An arginine stands on a strand in the middle of this site, a positive charge among leucines, isoleucines and valines. The target is a DUF6894 family protein from Sphingomonas, possibly a single domain of it, and the binder is an antibody Fv. All structures and binding effects here are computed predictions, and they may be mistaken.

Target: MSRYYFHREGAGDTSDPAGAELPDDGAVREWAKREALILGIEQIRQQGRLVLGSRVTVTDEDGAEVARVCVGDAIEVHE

Starting Fv: VH: EVQLVESGGGLVQPGGSLRLSCAASGFTIRVYIIHWVRQAPGKGLEWVASIISTGIPISYADSVKGRFTISADTSKNTAYLQMNSLRAEDTAVYYCARELFERRGETIYFYMAFDYWGQGTLVTVSS VL: DIQMTQSPSSLSASVGDRVTITCRASQSIDDELAWYQQKPGKAPKLLIYSTDTLQSGVPSRFSGSRSGTDFTLTISSLQPEDFATYYCQQAYTYPLTFGQGTKVEIK

This is the structural model for those sequences.
Amino acid sequence: MSRYYFHREGAGDTSDPAGAELPDDGAVREWAKREALILGIEQIRQQGRLVLGSRVTVTDEDGAEVARVCVGDAIEVHE
Amino acid sequence: EVQLVESGGGLVQPGGSLRLSCAASGFTIRVYIIHWVRQAPGKGLEWVASIISTGIPISYADSVKGRFTISADTSKNTAYLQMNSLRAEDTAVYYCARELFERRGETIYFYMAFDYWGQGTLVTVSS
Amino acid sequence: DIQMTQSPSSLSASVGDRVTITCRASQSIDDELAWYQQKPGKAPKLLIYSTDTLQSGVPSRFSGSRSGTDFTLTISSLQPEDFATYYCQQAYTYPLTFGQGTKVEIK
């Protein structure tokens, strides 16, 4: 279990001051995908649009970037 | 190709219930907006309810608030309209429709107009 | 709620005529207005959105314009396939609302 921070970037930046305790890289990546999807939903509700290049950037306790998920990647349909 | 197919219409007594389905296919994105629009026989169009495809309702017409519930199952690309406490004035053809969106570079814009419609399903509320 | 008032309720016209249909919003809706065509037994078809933007596949004889809260659909030269009912719809705020329709009939 380590603490990771899920920041919103690319369309009005918002830092994540609290973070979440997560057990491994897989859990971090799944949480980041969920946060990117939530970001896209909020953009639709507030602005009537999706900014595909906006993203969730994940940092560890030392501030190092460990993952990045764009809204575009979260909303795409794959075969 | 983009398709919307409604089902679940039929004859029901006043006070009864029906669940309508709207099956969507051919979309290249999974976050979109579905609307229900109805048309009473010989009458105009009336917007009923809207939902974001992930299952988040947006709004309901006042005439149906508290009686109708819009929902979605993202795994099936299907939206639903649960209609309870049905009244004679709910008699209509019910259409589902997709909100128009356009990709312009790295942004998708949503326009609150309806570019794809299903064929409609008839709901008749009568004794 | 924003009321959309269409006029006329119906009109008769001949092939080749210029037809205009007017829709008035009860308050400002910016340019956020759509036009639909509906034939008997069919779902509506989007013609125009954002006042004057033609939907893909819609013939150029259809056009839209605005003066304040008054919106106009124009068919420059009516064709046999254009005999239908036309609806305007404000796309500005919930609840989304339609005009009552204008039936275009063969003279």

Numbering runs sequentially along each chain, without an antibody scheme. That arginine is target Arg49, and heavy CDR-H3 runs alongside it, making backbone hydrogen bonds to target Gly48, Leu50 and Leu52. CDR-H2 meets the target's helical Ile41 and Arg45, while CDR-H1 covers Ile44 and Ile75. The starting design is the current lead until a step improves on it.

Heavy F27W leaves the ranking about the same. In CDR-H1, Phe27 only grazes target Val77, and the larger tryptophan finds no lasting partner. Heavy Ile56 also loses touch with target Arg45. The mutation is not kept.

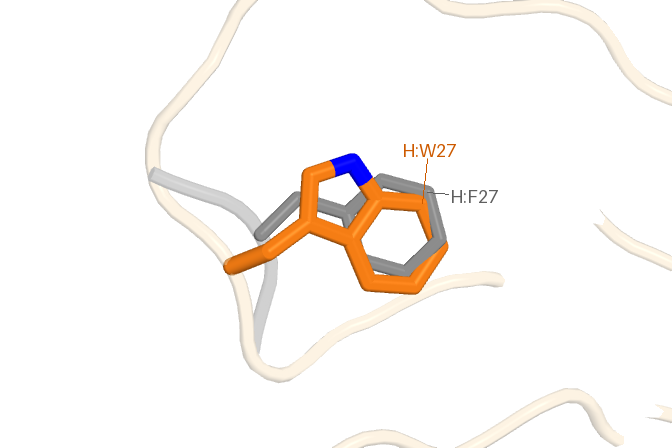
Heavy F27W, with the old side chain gray and the new one orange; target residues, blue in these close-ups, are too distant to appear. In every panel, a dashed line is a polar contact in that particular model; the text counts only contacts that most of the models share.

Heavy T28N+T54S ranks worse. Asn28 gives up the threonine's faint contact with target Glu76 and Val77. In CDR-H2, Thr54 rests against target Ile41, whereas serine, a methyl group smaller, merely brushes Ile75. The pose shifts, with heavy Ile58 and light Tyr94 taking over at target Arg45. Lost packing at Ile41 may be the cost, though the mutations are not separated.

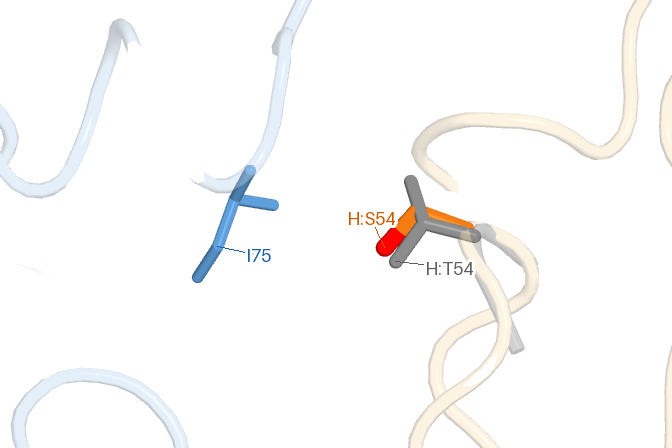
Heavy T54S with target Ile75.

With heavy R30E+I56W, the modelled interaction is essentially unchanged. Arg30 in CDR-H1 lies against target Ile75 and hydrogen-bonds to the backbone there and at Ala74; glutamate keeps none of this. In CDR-H2, the exchange of Ile56 for tryptophan trades target Ile41 and Arg45 for Leu37 and Val77 as the pose moves. Gains and losses may cancel, and the current lead stays.

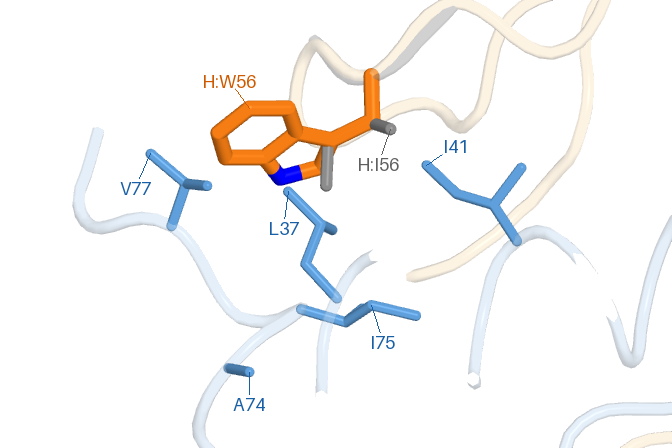
Heavy I56W with target Leu37, Ile41, Ile75 and Val77.

Heavy T107R comes out level in the prediction. Thr107 in CDR-H3 leans on target Arg49. The new arginine reaches target Val51 but brings a like charge close to Arg49, which could offset the added packing. It is not adopted.

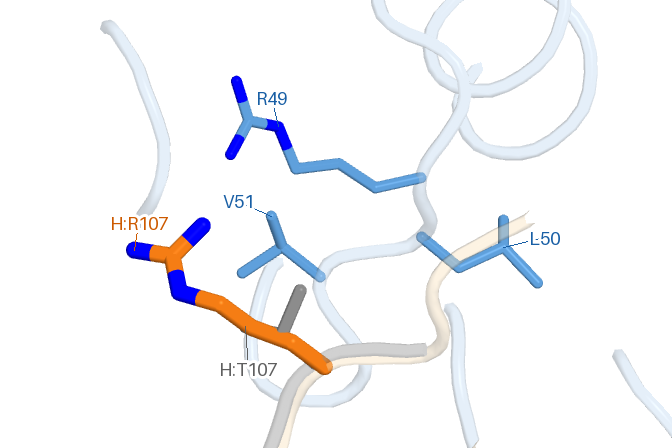
Heavy T107R with target Arg49, Leu50 and Val51.

Heavy T107S also ranks about the same. Serine only skims the target from Arg49 to Leu52, while heavy Tyr109 gains a hydrogen bond to Arg49. Position 107 appears to tolerate both small and large side chains, and threonine stays.

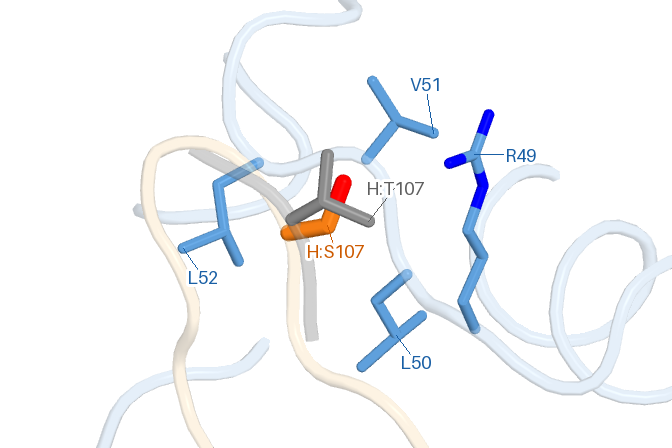
Heavy T107S with target Arg49, Leu50, Val51 and Leu52.

Heavy R30Q is predicted to bind about as well as the current lead. Glutamine reproduces the arginine's hydrogen bonds to target Ala74 and Ile75 and its packing against Ile75. The positive charge seems dispensable, but removing it earns nothing, so Arg30 remains.

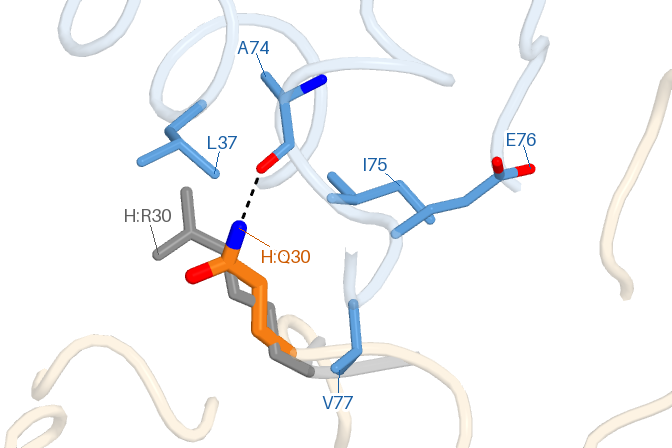
Heavy R30Q with target Ala74, Ile75 and Val77.

Heavy R30L+I108F comes out behind in the prediction. The pair alters both the CDR-H1 contact at target Ile75 and the CDR-H3 residue nestled against target Leu50 and Leu52. The variant cannot be placed reliably, so its contacts cannot be read and neither mutation can be singled out.

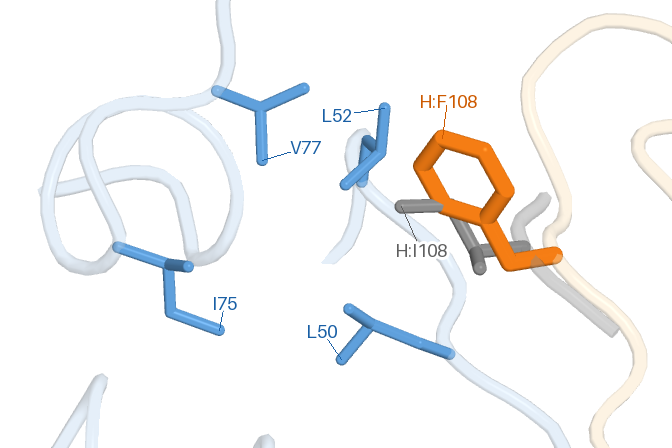
Heavy I108F with target Leu50, Leu52, Ile75 and Val77.

Heavy T28R+V31I makes no real difference to the ranking. Within CDR-H1, Arg28 loses the threonine's marginal contacts and makes no stable ones. Ile31 keeps the valine's hold on target Ile44 and Ile75 and extends to Leu37. That suits a hydrophobic patch, yet the pair brings no net benefit and is set aside.

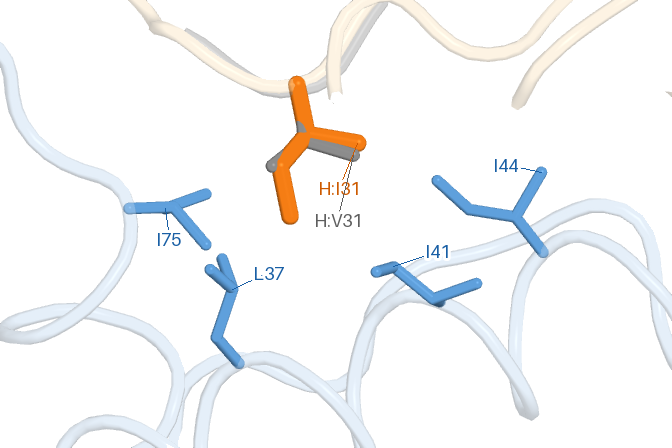
Heavy V31I with target Leu37, Ile41, Ile44 and Ile75.

For heavy I29L, the modelled interaction holds steady. Ile29 in CDR-H1 sits against target Ile75, while leucine just grazes Val77. This piece of packing seems to matter little, and isoleucine is retained.

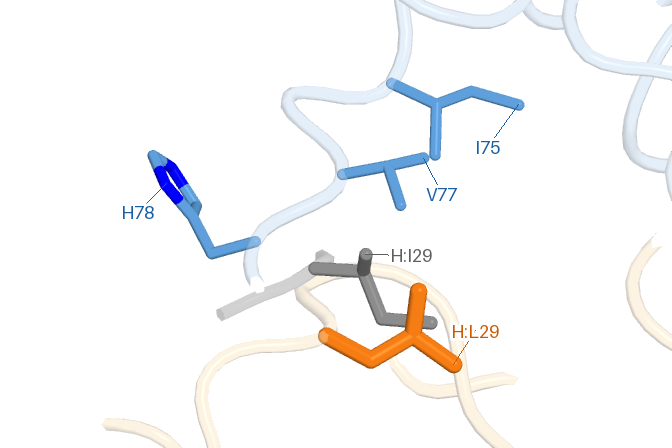
Heavy I29L with target Ile75, Val77 and His78.

Heavy F110Y ranks alongside the current lead. Either ring at this CDR-H3 position lies against target Ile44, Gly48 and Leu50, with the backbone bonded to Gly48. The pose shifts and CDR-H2 rearranges its contacts, but the added hydroxyl finds no evident partner. Phenylalanine stays.

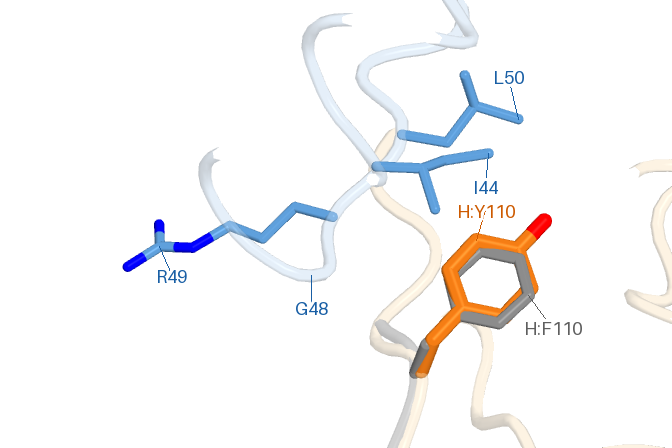
Heavy F110Y with target Ile44, Gly48, Arg49 and Leu50.

Heavy R30I+I56Q is predicted to bind better and becomes the current lead. Ile30 gives up the hydrogen bond to target Ala74, keeps the backbone bond and packing at Ile75, and adds Val77. Gln56 stays against target Ile41 but leaves Arg45. A branched hydrophobe plausibly suits the Ile75 patch, and glutamine may be comfortable at a partly exposed edge, but the credit belongs to the pair.

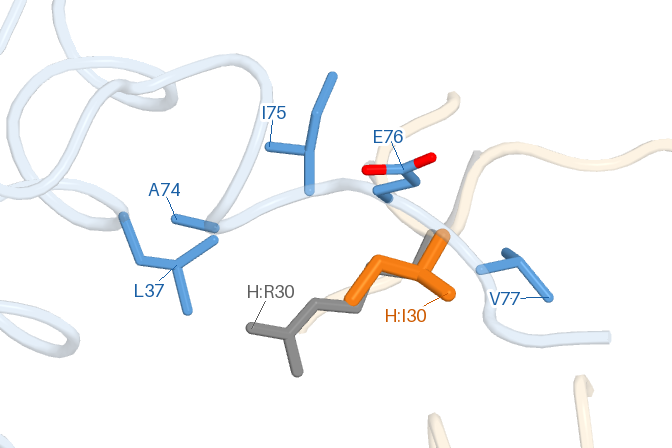
Heavy R30I with target Leu37, Ala74, Ile75 and Val77.

The modelled interaction gets weaker with heavy I108L. Leucine makes the same backbone bond to target Leu50 and touches the same Leu50 and Leu52, while heavy Thr54 loses a contact with target Leu37. The local contacts do not explain the drop. Isoleucine's beta-branching, which favors an extended backbone, may help this strand-like pairing.

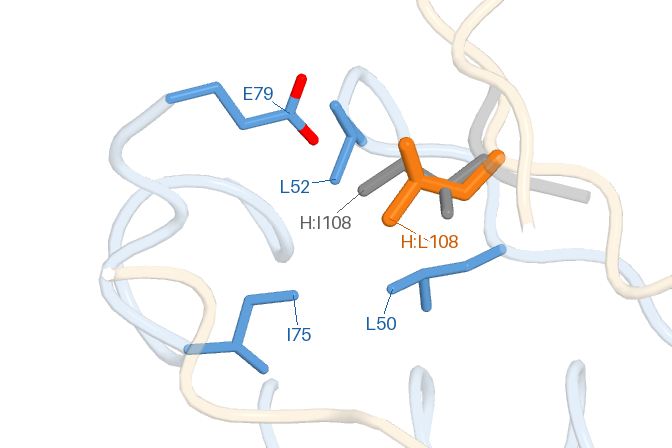
Heavy I108L with target Leu50, Leu52 and Ile75.

Heavy M112N ranks worse. Neither residue at this CDR-H3 position holds a contact with the target, yet heavy Ile30 loses its backbone bond to target Ile75, and heavy Thr54 parts from Leu37. The effect is presumably indirect, with methionine perhaps supporting the loops in a way that the short, polar asparagine cannot.

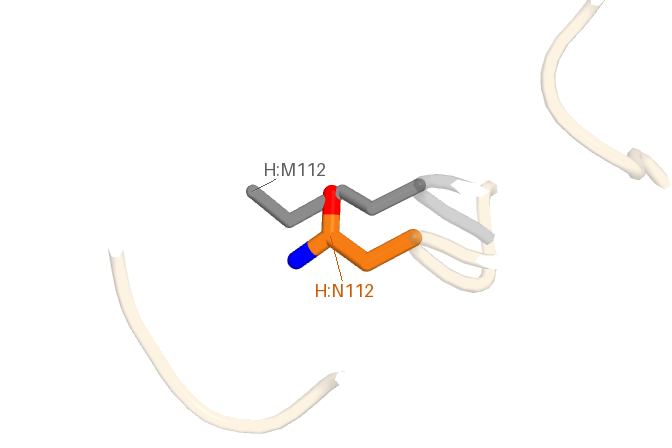
Heavy M112N, with no target residue near enough to draw.

Heavy F27Q comes out ahead in the prediction and is carried forward. Phe27 has no lasting target contact in the current lead, and glutamine only brushes Val77. Further along CDR-H1, however, Ile30 gains target Leu37 and Val31 gains Ile44. Since tryptophan brought no benefit earlier, dropping the aromatic ring may be what lets the loop settle closer.

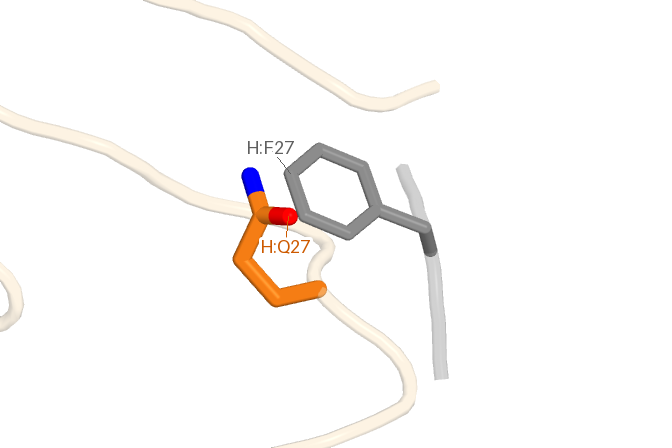
Heavy F27Q, with no target residue within drawing range.

With heavy Y109D, the modelled interaction gets stronger, and this becomes the current lead. Tyr109 in CDR-H3 lies against target Arg49; aspartate keeps that contact and adds a salt bridge. Charge complementarity is the likely reason for the gain. CDR-H1 also picks up packing, heavy Ile30 with target Val77 and heavy Val31 with Leu37.

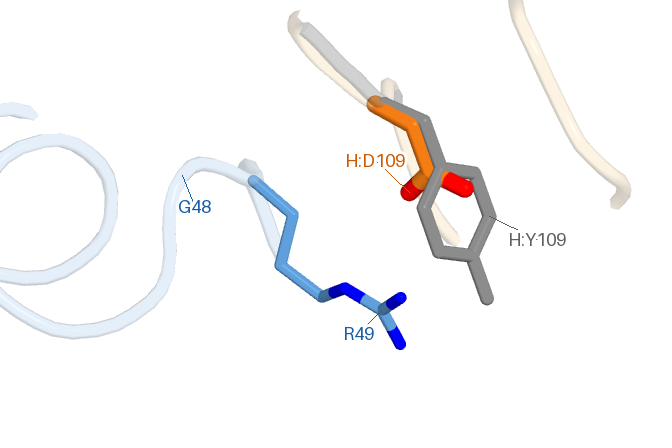
Heavy Y109D with target Gly48 and Arg49.

Heavy I52V+D109S is predicted to bind far worse. In CDR-H2, the shorter valine no longer reaches target Arg45 as Ile52 does. Ser109 forfeits the salt bridge and scarcely meets target Gly48 and Arg49. Heavy Gln56 also leaves target Ile41, and heavy Pro57 swaps its backbone hydrogen bond to Arg45 for simple packing. The grip on both arginines suffers together, so the loss cannot be apportioned.

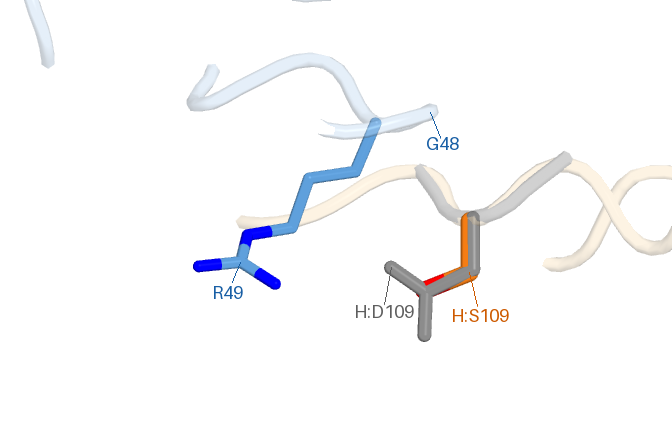
Heavy D109S with target Gly48 and Arg49.

Heavy I52F ranks about the same as the current lead. The ring extends the isoleucine's contact with target Arg45 to Ile41 and Ile44, and heavy Pro57 gains packing nearby. Meanwhile heavy Ile30 loses target Leu37 and Val77, and heavy Val31 loses Leu37. CDR-H2 seems to gain at the expense of CDR-H1, and Ile52 stays.

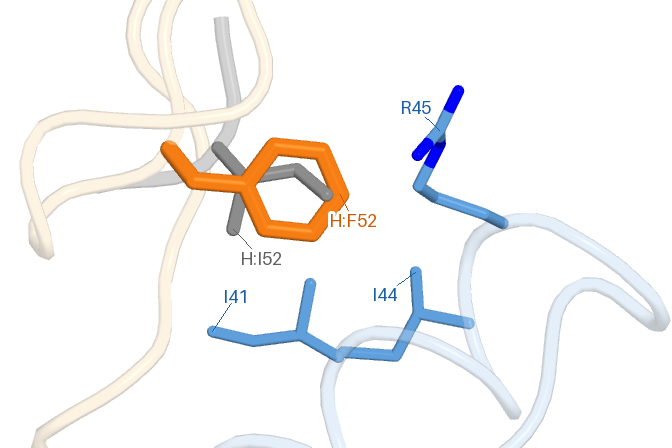
Heavy I52F with target Ile41, Ile44 and Arg45.

The best design overall carries heavy F27Q+R30I+I56Q+Y109D, with the light chain unchanged. It ranks far better than the start, and its interface is predicted with confidence.

Final Fv: VH: EVQLVESGGGLVQPGGSLRLSCAASGQTIIVYIIHWVRQAPGKGLEWVASIISTGQPISYADSVKGRFTISADTSKNTAYLQMNSLRAEDTAVYYCARELFERRGETIDFYMAFDYWGQGTLVTVSS VL: DIQMTQSPSSLSASVGDRVTITCRASQSIDDELAWYQQKPGKAPKLLIYSTDTLQSGVPSRFSGSRSGTDFTLTISSLQPEDFATYYCQQAYTYPLTFGQGTKVEIK

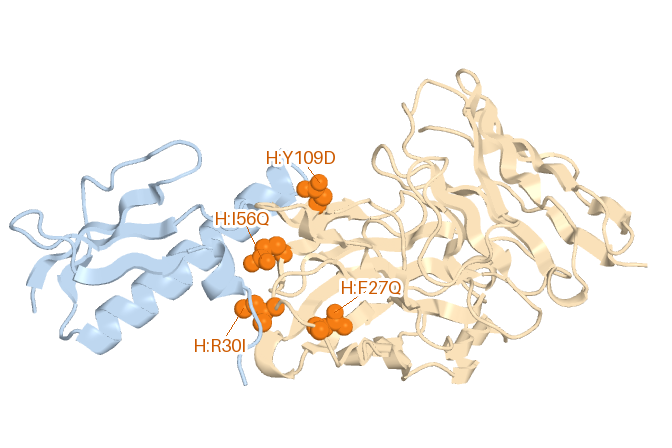
The whole final complex, with the target pale blue, the binder pale orange and the side chains that differ from the start as orange spheres.

The predictions favor a binder that pairs its backbone with the target from Gly48 to Leu52 and covers the nonpolar surface nearby. In CDR-H3, that means isoleucine at heavy 108 against target Leu50 and Leu52, aspartate at heavy 109 facing Arg49, and an aromatic ring at heavy 110 over Ile44 and Leu50. Heavy 107 is permissive.

In CDR-H1, they favor branched hydrophobes at heavy 30 and 31 against target Leu37, Ile44, Ile75 and Val77, with glutamine in place of an aromatic at heavy 27. In CDR-H2, heavy 52 should be large enough to reach target Arg45, with Thr54 and Gln56 against Ile41. The support for Ile30 and Gln56 comes only from their joint introduction.

The predictions discourage leucine at heavy 108, asparagine in place of heavy Met112, and shrinking heavy 52 while removing the acid at 109. The paired mutations heavy T28N+T54S and R30L+I108F are also disfavored. Extra bulk alone brings no predicted gain, and a new contact in one loop often comes with a loss in another.